The target is a SUKH-4 family immunity protein from Micropruina sp.

Target sequence: MTDPTDAARVWGDPVRWPAGLVRDLGLTGRAAGVLVQVGLPDAAEPLFAAGPLRPVFSGPEAGAIQFGTDFGSRICVRPPDGEVVSVREDGGPIRRVNADLASFAEFLFRAASTLATFPQLDDDAIDRSVATLRQELLRIDSSAFADPDDWWALIFEQLRDGLL

Starting minibinder sequence: MIKKRFKRFLKEKIDFFGILSAEEFEKLEDKVPEELLEKFKKFENEARINGYKDEKYIEGLKKLLKEAVKELKKL

Structure prediction before any mutation:
């Protein structure tokens, strides 16, 4: 419950998807609740942009459902359990993102909210904010940082290097 | 505001690959339009997320730096 103006600016009205579509694509339980009821930010630039639900028909993640993008990669959820993965458009190794879609949504809202404060902070304050964010995210879903090639691990390298 | 860390990072990549001389980079560093700097950030992020091989990375970085030099000559 930080700055209501920053929260409203960052989060706006969430994007939600129709319940029938989500069900027809094989998503149930907590994953469906996130897409239909909770929603995701329309855009959390530069981290994520929501888009239409699109099944992946071929390749190693055939059967996953794309719900967004990041720098040309596709952010997808695996039915029915809701594991989130990143699929490179031109091929290449799949990256794990989060154990479930609810964790992804929470990570995204916290990361986007943190990023929104950066214009008001100097470099030392940004570094402290990033460290605090990482600790919070580890408590929510530690599997997101298990491998240095995992998607969130790369995002935090990008934050460390001032790319975001 | 651009982090000092990002400027140091970019200089190290340019020096390592021998794309620009130190003199050319000094002229570029202070005068690059914000839009072009955002193109550098976007390219680096794309390269990391998509795992660009060295050849693709060097070619893309050189293209952006040549664009930057051209823009500076217009000013």
């Amino acid at each position: 419950m930080t700055d209501p103006t920053d929260a409203a600016r960052v989060w706006g009205d969430p994007v939600r998807w129709p319940a029938g579509l989500v069900r027809d694509l094989g998503l149930t339980g907590r994953a469906a609740g996130v897409l239909v009821q909770v929603g995701l930010p329309d855009a959390a630039e530069p981290l994520f942009a929501a888009g239409p639900l699109r099944p992946v028909f071929s390749g190693p993640e055939a059967g996953a459902i794309q719900f967004g993008t990041d720098f040309g990669s596709r952010i997808c959820v695996r039915p029915p359990d809701g594991e989130v993965v990143s699929v490179r458009e031109d091929g290449g190794p799949i990256r794990r993102v989060n154990a479930d879609l609810a964790s992804f949504a929470e990570f995204l809202f916290r990361a986007a909210s943190t990023l929104a404060t950066f214009p008001q902070l100097d470099d030392d304050a940004i570094d402290r904010s990033v460290a605090t964010l990482r600790q919070e995210l580890l408590r929510i879903d530690s599997s997101a940082f298990a491998d240095p090639d995992d998607w969130w691990a790369l995002i935090f390298e990008q934050l460390r290097d001032g790319l975001l | 505001m651009i982090k000092k860390r990002f400027k140091r990072f970019l200089k190290e990549k340019i020096d390592f690959f021998g794309i620009l001389s130190a003199e050319e980079f000094e002229k570029l560093e202070d005068k690059v339009p914000e839009e072009l700097l955002e193109k550098f950030k976007k390219f680096e992020n794309e390269a990391r997320i998509n795992g660009y091989k060295d050849e693709k990375y060097i070619e893309g970085l050189k293209k952006l730096l040549k664009e930057a030099v051209k823009e500076l000559k217009k000013l």

All structures and binding effects described here are computed predictions, and none comes from a measurement.

The first variant, K42M, is classed as reducing predicted affinity. In the starting binder, K42 in helix 3 rests against the target's F71. Methionine keeps a long, flexible chain and might seem a good partner for an aromatic ring, but the variant cannot be placed reliably on the target. The lost charge may matter near so acidic a surface, though the contacts do not settle this. The starting sequence remains the working design, the best so far and the one on which the next swap is made.

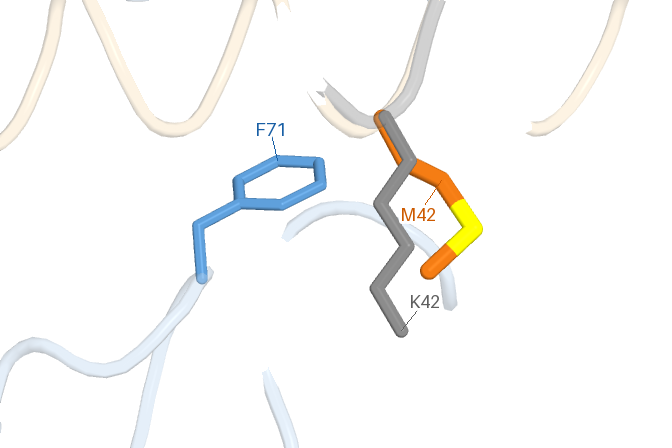
K42M laid onto the earlier pose near the target's F71, with the old side chain in gray, the new one in orange and target residues in blue. Each close-up shows one of several predicted models, with close polar atoms joined by dashes; the discussion ignores those that don't recur across predictions.

R5E makes predicted binding weaker. R5, in binder helix 1, forms a salt bridge with the target's D127, hydrogen bonds to the backbone of R160 and lies against D161. With glutamate there, no dependable binding arrangement emerges. A likely reason is repulsion between the new carboxylate and the target's aspartates. The working design keeps R5.

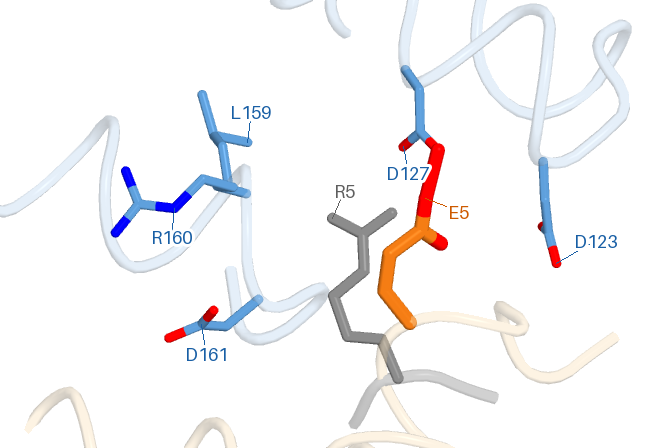
R5E with the target's D123, D127, R160 and D161.

With F6E/G51E, predicted affinity falls far below that of the working design. F6 in helix 1 sits against the target's L163, while G51, in the loop after helix 3, only grazes the target's R88 and R95. The variant's position on the target is uncertain. Putting a charge in place of a hydrophobic contact could be costly, as could losing a flexible loop glycine, and the pair does not separate these effects. Neither swap is kept.

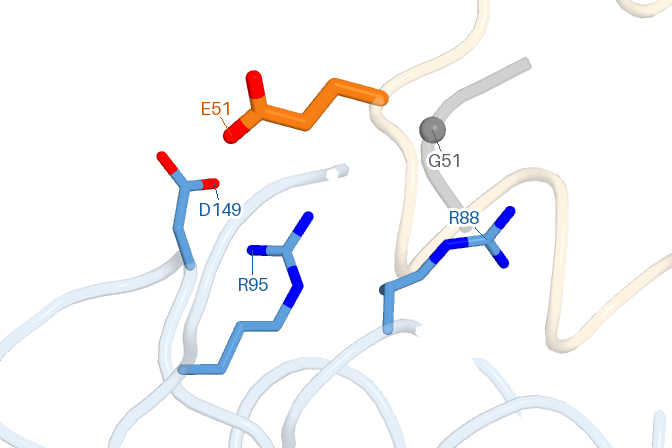
G51E near the target's R88, R95 and D149.

Next comes K3H/K41S, which is predicted to impair binding severely. K3, in the loop before helix 1, lies along the target's D123 and I126, and K41 in helix 3 leans on its L163. Both replacements are shorter and largely or wholly uncharged, and no trustworthy complex results. Lysine offers a hydrocarbon stem as well as a charged tip, and either feature could be missed at either site. Both lysines stay.

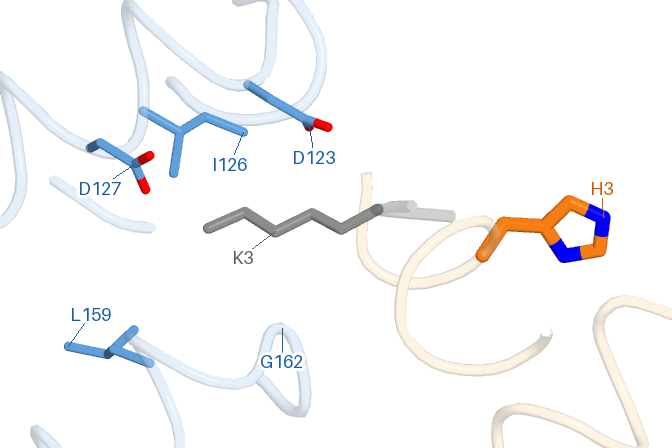
K3H laid onto the earlier pose, near the target's D123, I126 and D127.

For predicted binding, R48E is very harmful. R48 in helix 3 makes a salt bridge with the target's D161, touches L163 and hydrogen bonds through its own backbone to R95. The glutamate variant finds no reliable placement. Reversing the charge presumably turns attraction to the acidic surface into repulsion, and the swap is dropped.

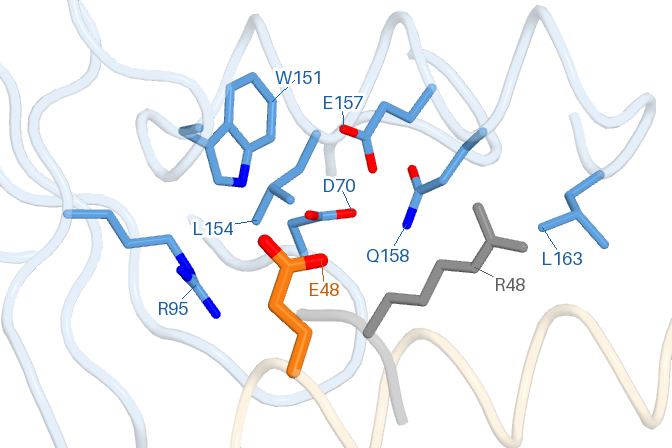
R48E laid onto the earlier pose, among target residues including D70, R95, E157 and L163.

The variant E46Q/I49E is classed as roughly neutral for predicted affinity. Both swaps are in helix 3. E46 touches the target's F71, whereas Q46 has no lasting partner. I49 contacts the target's L154 and makes a backbone hydrogen bond to R95, whereas E49 lies against F71.

The binder also shifts. Its N45 loses contact with the target's F71, Q158 and L163, while its K4 gains bonds to D123 and D124 and its R5 pairs with D123. Gains at helix 1 may offset losses at helix 3. The working design is unchanged.

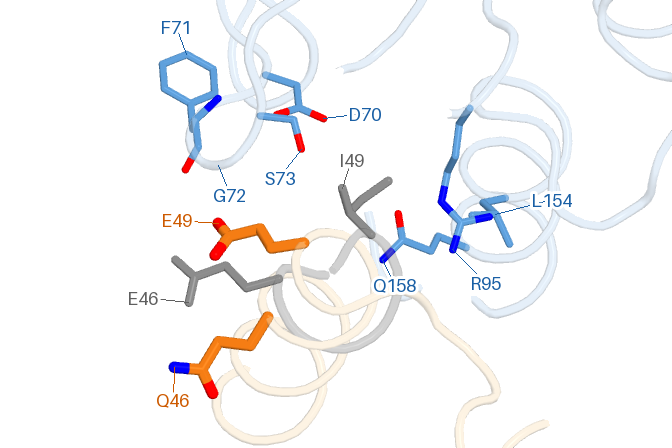
E46Q/I49E with the target's F71, R95 and L154.

R5H makes little difference to predicted binding. Histidine gives up arginine's salt bridge but still hydrogen bonds to the target's D127 and lies against it and D123. As the binder repositions, its F9 meets the target's D161 and L163 and its K41 meets L164, while N45 again loses contacts. Taken with R5E, this suggests that position 5 can do without a full positive charge but is ill suited to a negative one. R5 stays for now.

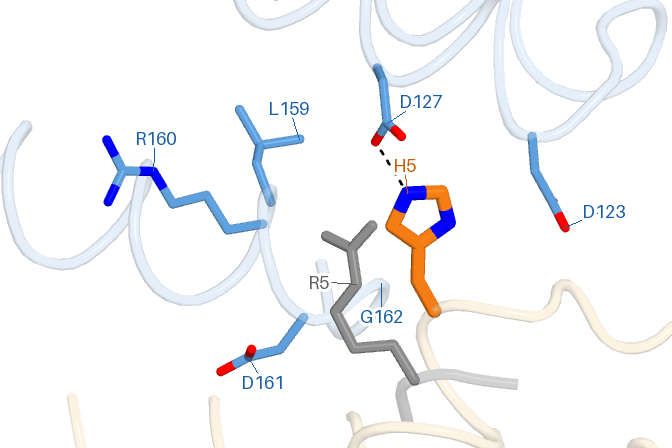
R5H with the target's D123, D127, R160 and D161.

With K4R/N50L, predicted affinity improves greatly over the working design. K4 in helix 1 only brushes the target's D123. R4 lies against that residue, hydrogen bonds to it through the binder backbone and forms a salt bridge with D124, a role that suits arginine's long reach and broad charged tip. In helix 3, N50 hydrogen bonds to the backbone of the target's F71 and, through its own backbone, to R88. L50 instead makes a backbone hydrogen bond to R95.

The binder settles differently, with its R5 now reaching the target's D123, L159 and G162. Its R48 gives up the salt bridge to D161, and its N45 loses some contacts. Neither swap can be credited alone, and both enter the working design.

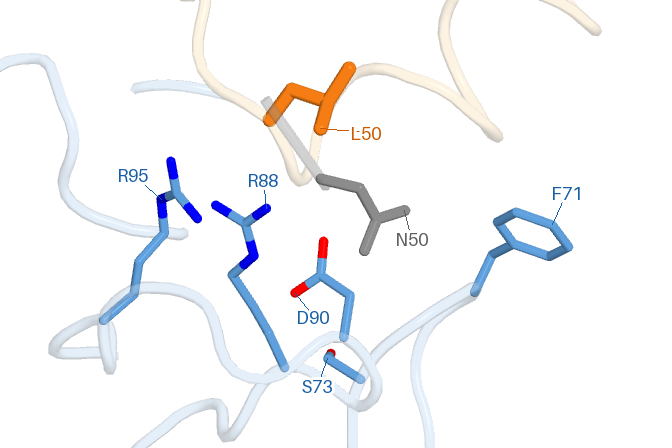
N50L with the target's F71, R88 and R95.

R4D/R48E, made on this new background, is predicted to damage binding badly. Before the swaps, the binder's R4 pairs with the target's D124. Its R48 now pairs with D70, lies across L154 and I155 and hydrogen bonds to Q158. Afterward, the complex cannot be modelled with any assurance. Each swap puts an acid where an arginine faces a target acid, so repulsion is plausible at both sites. Since R48E was already very harmful alone, the cost of R4D is unknown. Both arginines are retained.

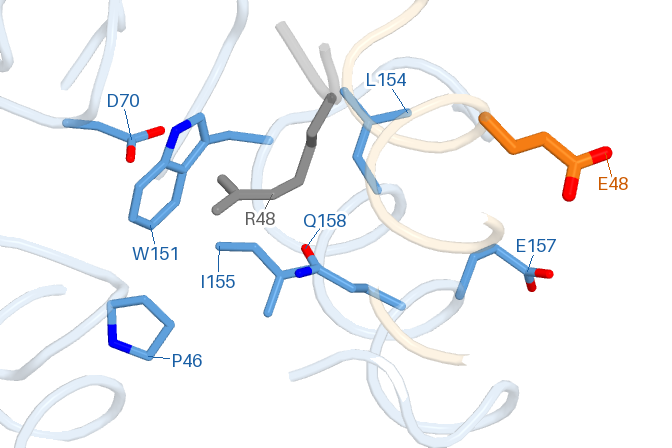
R48E laid onto the earlier pose, near the target's D70, L154, I155 and Q158.

For predicted binding, E44S is highly beneficial. E44 in helix 3 only rests on the target's L163. Serine keeps that contact and adds a hydrogen bond to the target's Q158. A small hydroxyl side chain seems to fit here, and removing a negative charge may also ease the approach to an acidic target. The gain comes even though the binder's R5 loses its salt bridge with D123. S44 joins the working design.

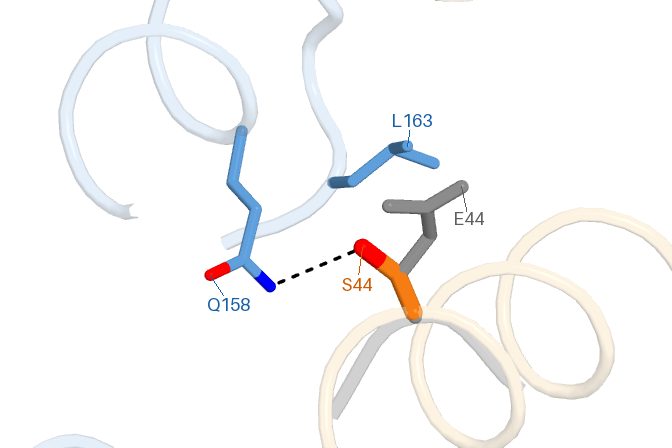
E44S with the target's Q158 and L163.

The variant L37V is classed as lowering predicted affinity. L37 in helix 3 makes only glancing contact with the target's G162, and valine has no consistent contact at all. Elsewhere, the binder's R48 gains packing against Q158. These small changes do not explain the loss well, although valine's branching close to the backbone does make it a poorer helix former than leucine. L37 is kept.

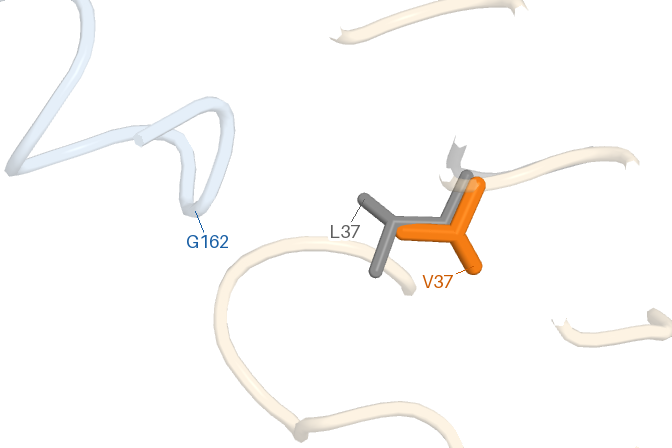
L37V beside the target's G162.

N45L makes predicted binding much weaker. In the working design, N45 in helix 3 nestles against the target's P46 and F71 and hydrogen bonds to Q158. Leucine is similar in size but has no polar group, and it only skims F71. The binder's S44 now bonds to Q158 through its backbone instead of its side chain, and its E46 leaves F71. New salt bridges from the binder's R5 to D123 and R8 to D127 do not compensate. The site appears to favor a compact polar side chain, and N45 stays.

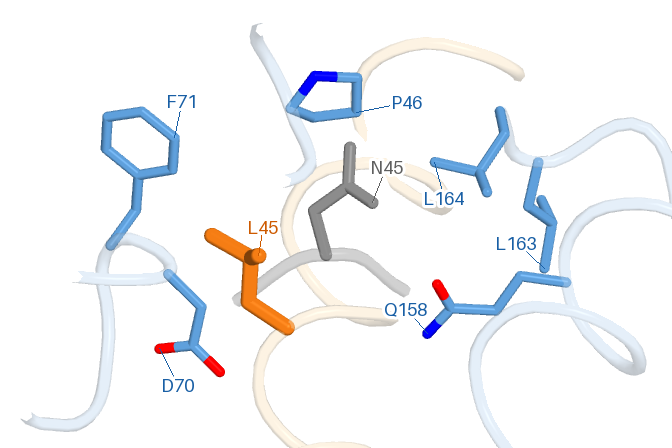
N45L with the target's P46, F71 and Q158.

With F9L, predicted affinity drops far below that of the working design. F9 in helix 1 lies against the target's D161 and L163. Leucine touches the same residues, and the binder's R5 even regains its salt bridge with D123, so the contacts alone do not account for the drop. The broader aromatic ring may cover this surface better or support the binder's own fold. The swap is discarded.

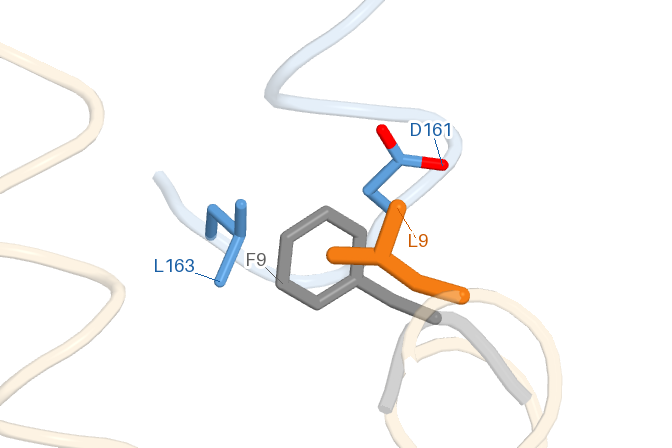
F9L with the target's D161 and L163.

The next variant, S44T/N45Y, is expected to impair binding greatly. T44 still touches the target's L163, but its backbone bonds to Q158 in place of serine's side chain. Y45 lies on the target's F71 and hydrogen bonds to its backbone, while losing asparagine's contacts with P46 and Q158. The binder's E46 leaves F71 and its R48 loses a bond to the backbone of the target's P46, although R5 gains contacts with D123. As with N45L, the hydrogen bonding around Q158 is disturbed, which may explain the loss, but the blame cannot be divided between the swaps. Neither is kept.

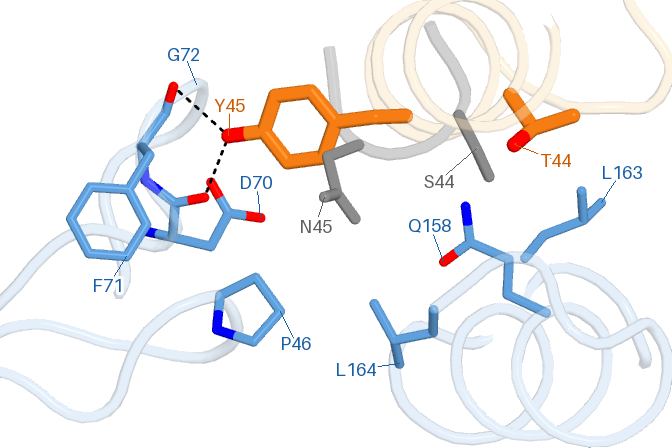
S44T/N45Y with the target's P46, F71, Q158 and L163.

For predicted binding, E46W/R48I is strongly detrimental. E46 touches the target's F71. R48 forms a salt bridge with D70, hydrogen bonds to Q158 and the backbone of P46, and lays its stem across L154 and I155. Neither hydrophobic replacement holds a stable contact. The binder moves, its N45 loses P46, F71 and Q158, and its R5 gains bonds to D123. Isoleucine lacks arginine's reach and polar tip, which is a plausible cause, though tryptophan's bulk may contribute too. The working design stands.

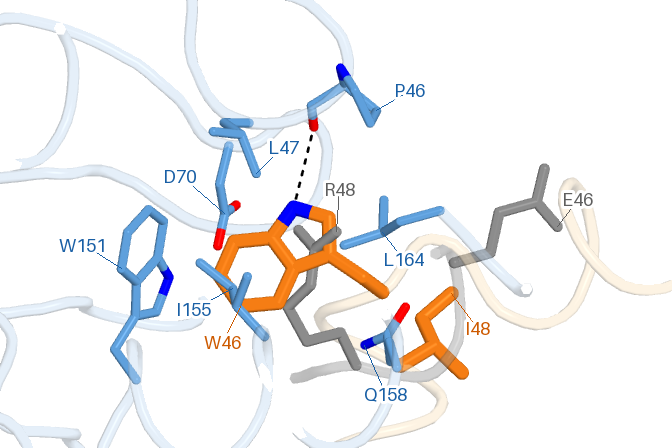
E46W/R48I with the target's P46, D70, I155 and Q158.

The variant R4Q is classed as about neutral for predicted affinity. By now the binder's R4 forms salt bridges with the target's D124 and D127 and lies against D123. Glutamine loses these and keeps only the backbone hydrogen bond to D123. The salt bridges thus seem to add little, perhaps because they are exposed to water, and they may not be what drove the gain from K4R/N50L. R4 remains.

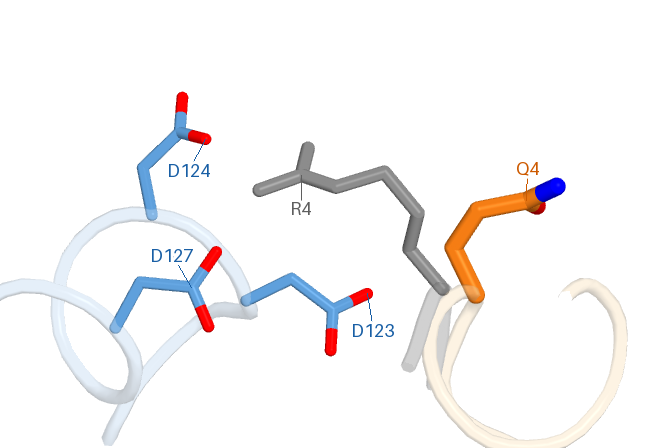
R4Q with the target's D123, D124 and D127.

K3E/F6L makes predicted binding far weaker. The binder's K3 hydrogen bonds to the backbone of the target's L121 and lies along D123 and I126, whereas E3 only brushes G162. L6 still contacts the target's L163, as F6 does. The clearer change is at position 3, where glutamate cannot donate lysine's hydrogen bond and may be repelled by D123. F9L shows, however, that losing a ring can be costly even when contacts persist. Both swaps are dropped.

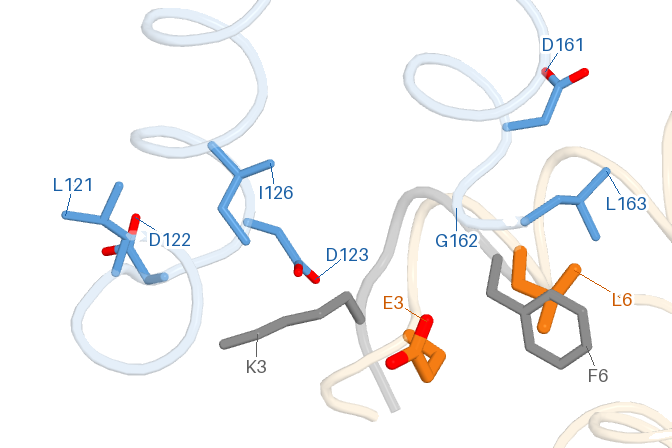
K3E/F6L with the target's L121, D123, I126, G162 and L163.

With R5Q, predicted affinity improves over the working design. At this stage the binder's R5 has no salt bridge; it hydrogen bonds to the backbone of the target's L159 and touches G162. Glutamine instead hydrogen bonds to D127 and the backbone of D123 and rests on I126. The binder's R8 also gains a salt bridge with D127. A neutral hydrogen bond donor seems to suit this acidic patch, consistent with histidine being tolerated and glutamate doing poorly. Q5 is carried forward.

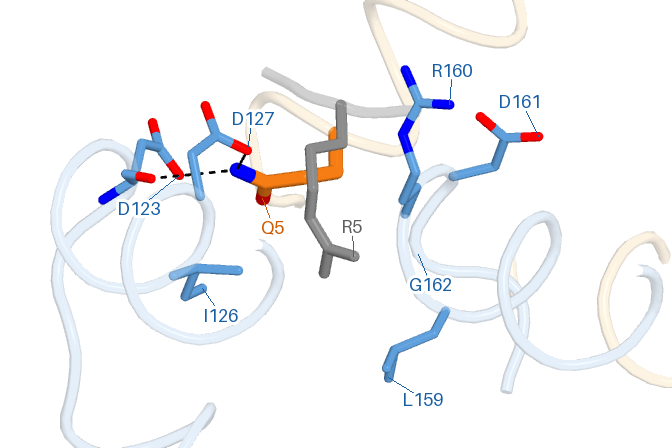
R5Q with the target's D123, I126, D127, L159 and G162.

The best design overall is therefore K4R/R5Q/E44S/N50L. It is predicted to bind far better than the starting minibinder, and its interface is modelled with confidence.

Final sequence: MIKRQFKRFLKEKIDFFGILSAEEFEKLEDKVPEELLEKFKKFSNEARILGYKDEKYIEGLKKLLKEAVKELKKL

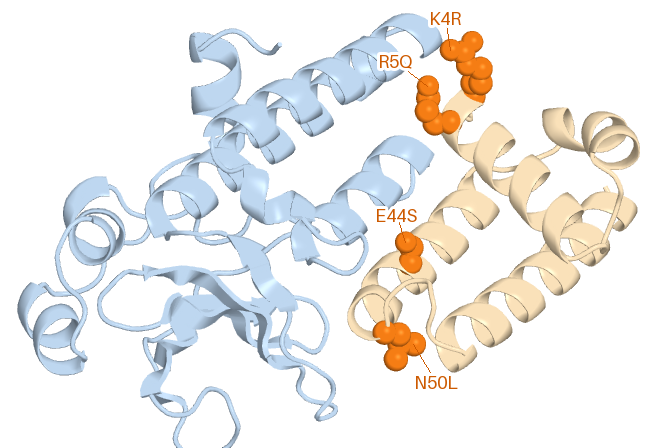
The final complex, with the target in pale blue, the binder in pale orange and the side chains that differ from the start as orange spheres.

The predictions favor a binder that holds this target with helices 1 and 3. Near the target's acidic D123, D124 and D127, they favor basic or neutral polar side chains: lysine at binder position 3, arginine or glutamine at 4, and glutamine at 5, with R8 pairing with D127. The target's L163 is covered by the binder's F6, F9 and K41. The ring at 9 is preferred over leucine, while the evidence for 6 and 41 comes only from paired swaps.

In helix 3, the predictions favor serine at 44, asparagine at 45 and arginine at 48, all hydrogen bonding to the target's Q158, with R48 also reaching D70, L154 and I155. The binder's I49 and L50 present their backbone to the target's R95, and its Y52 meets L154 and E157. L37 and K42 are better kept, though the reasons are unclear.

The predictions disfavor acids at binder positions 5 and 48, and probably at 3, as well as leucine or bulky replacements for N45. They also argue against adding salt bridges to the target's D123 or D127 at the expense of the close polar fit around Q158.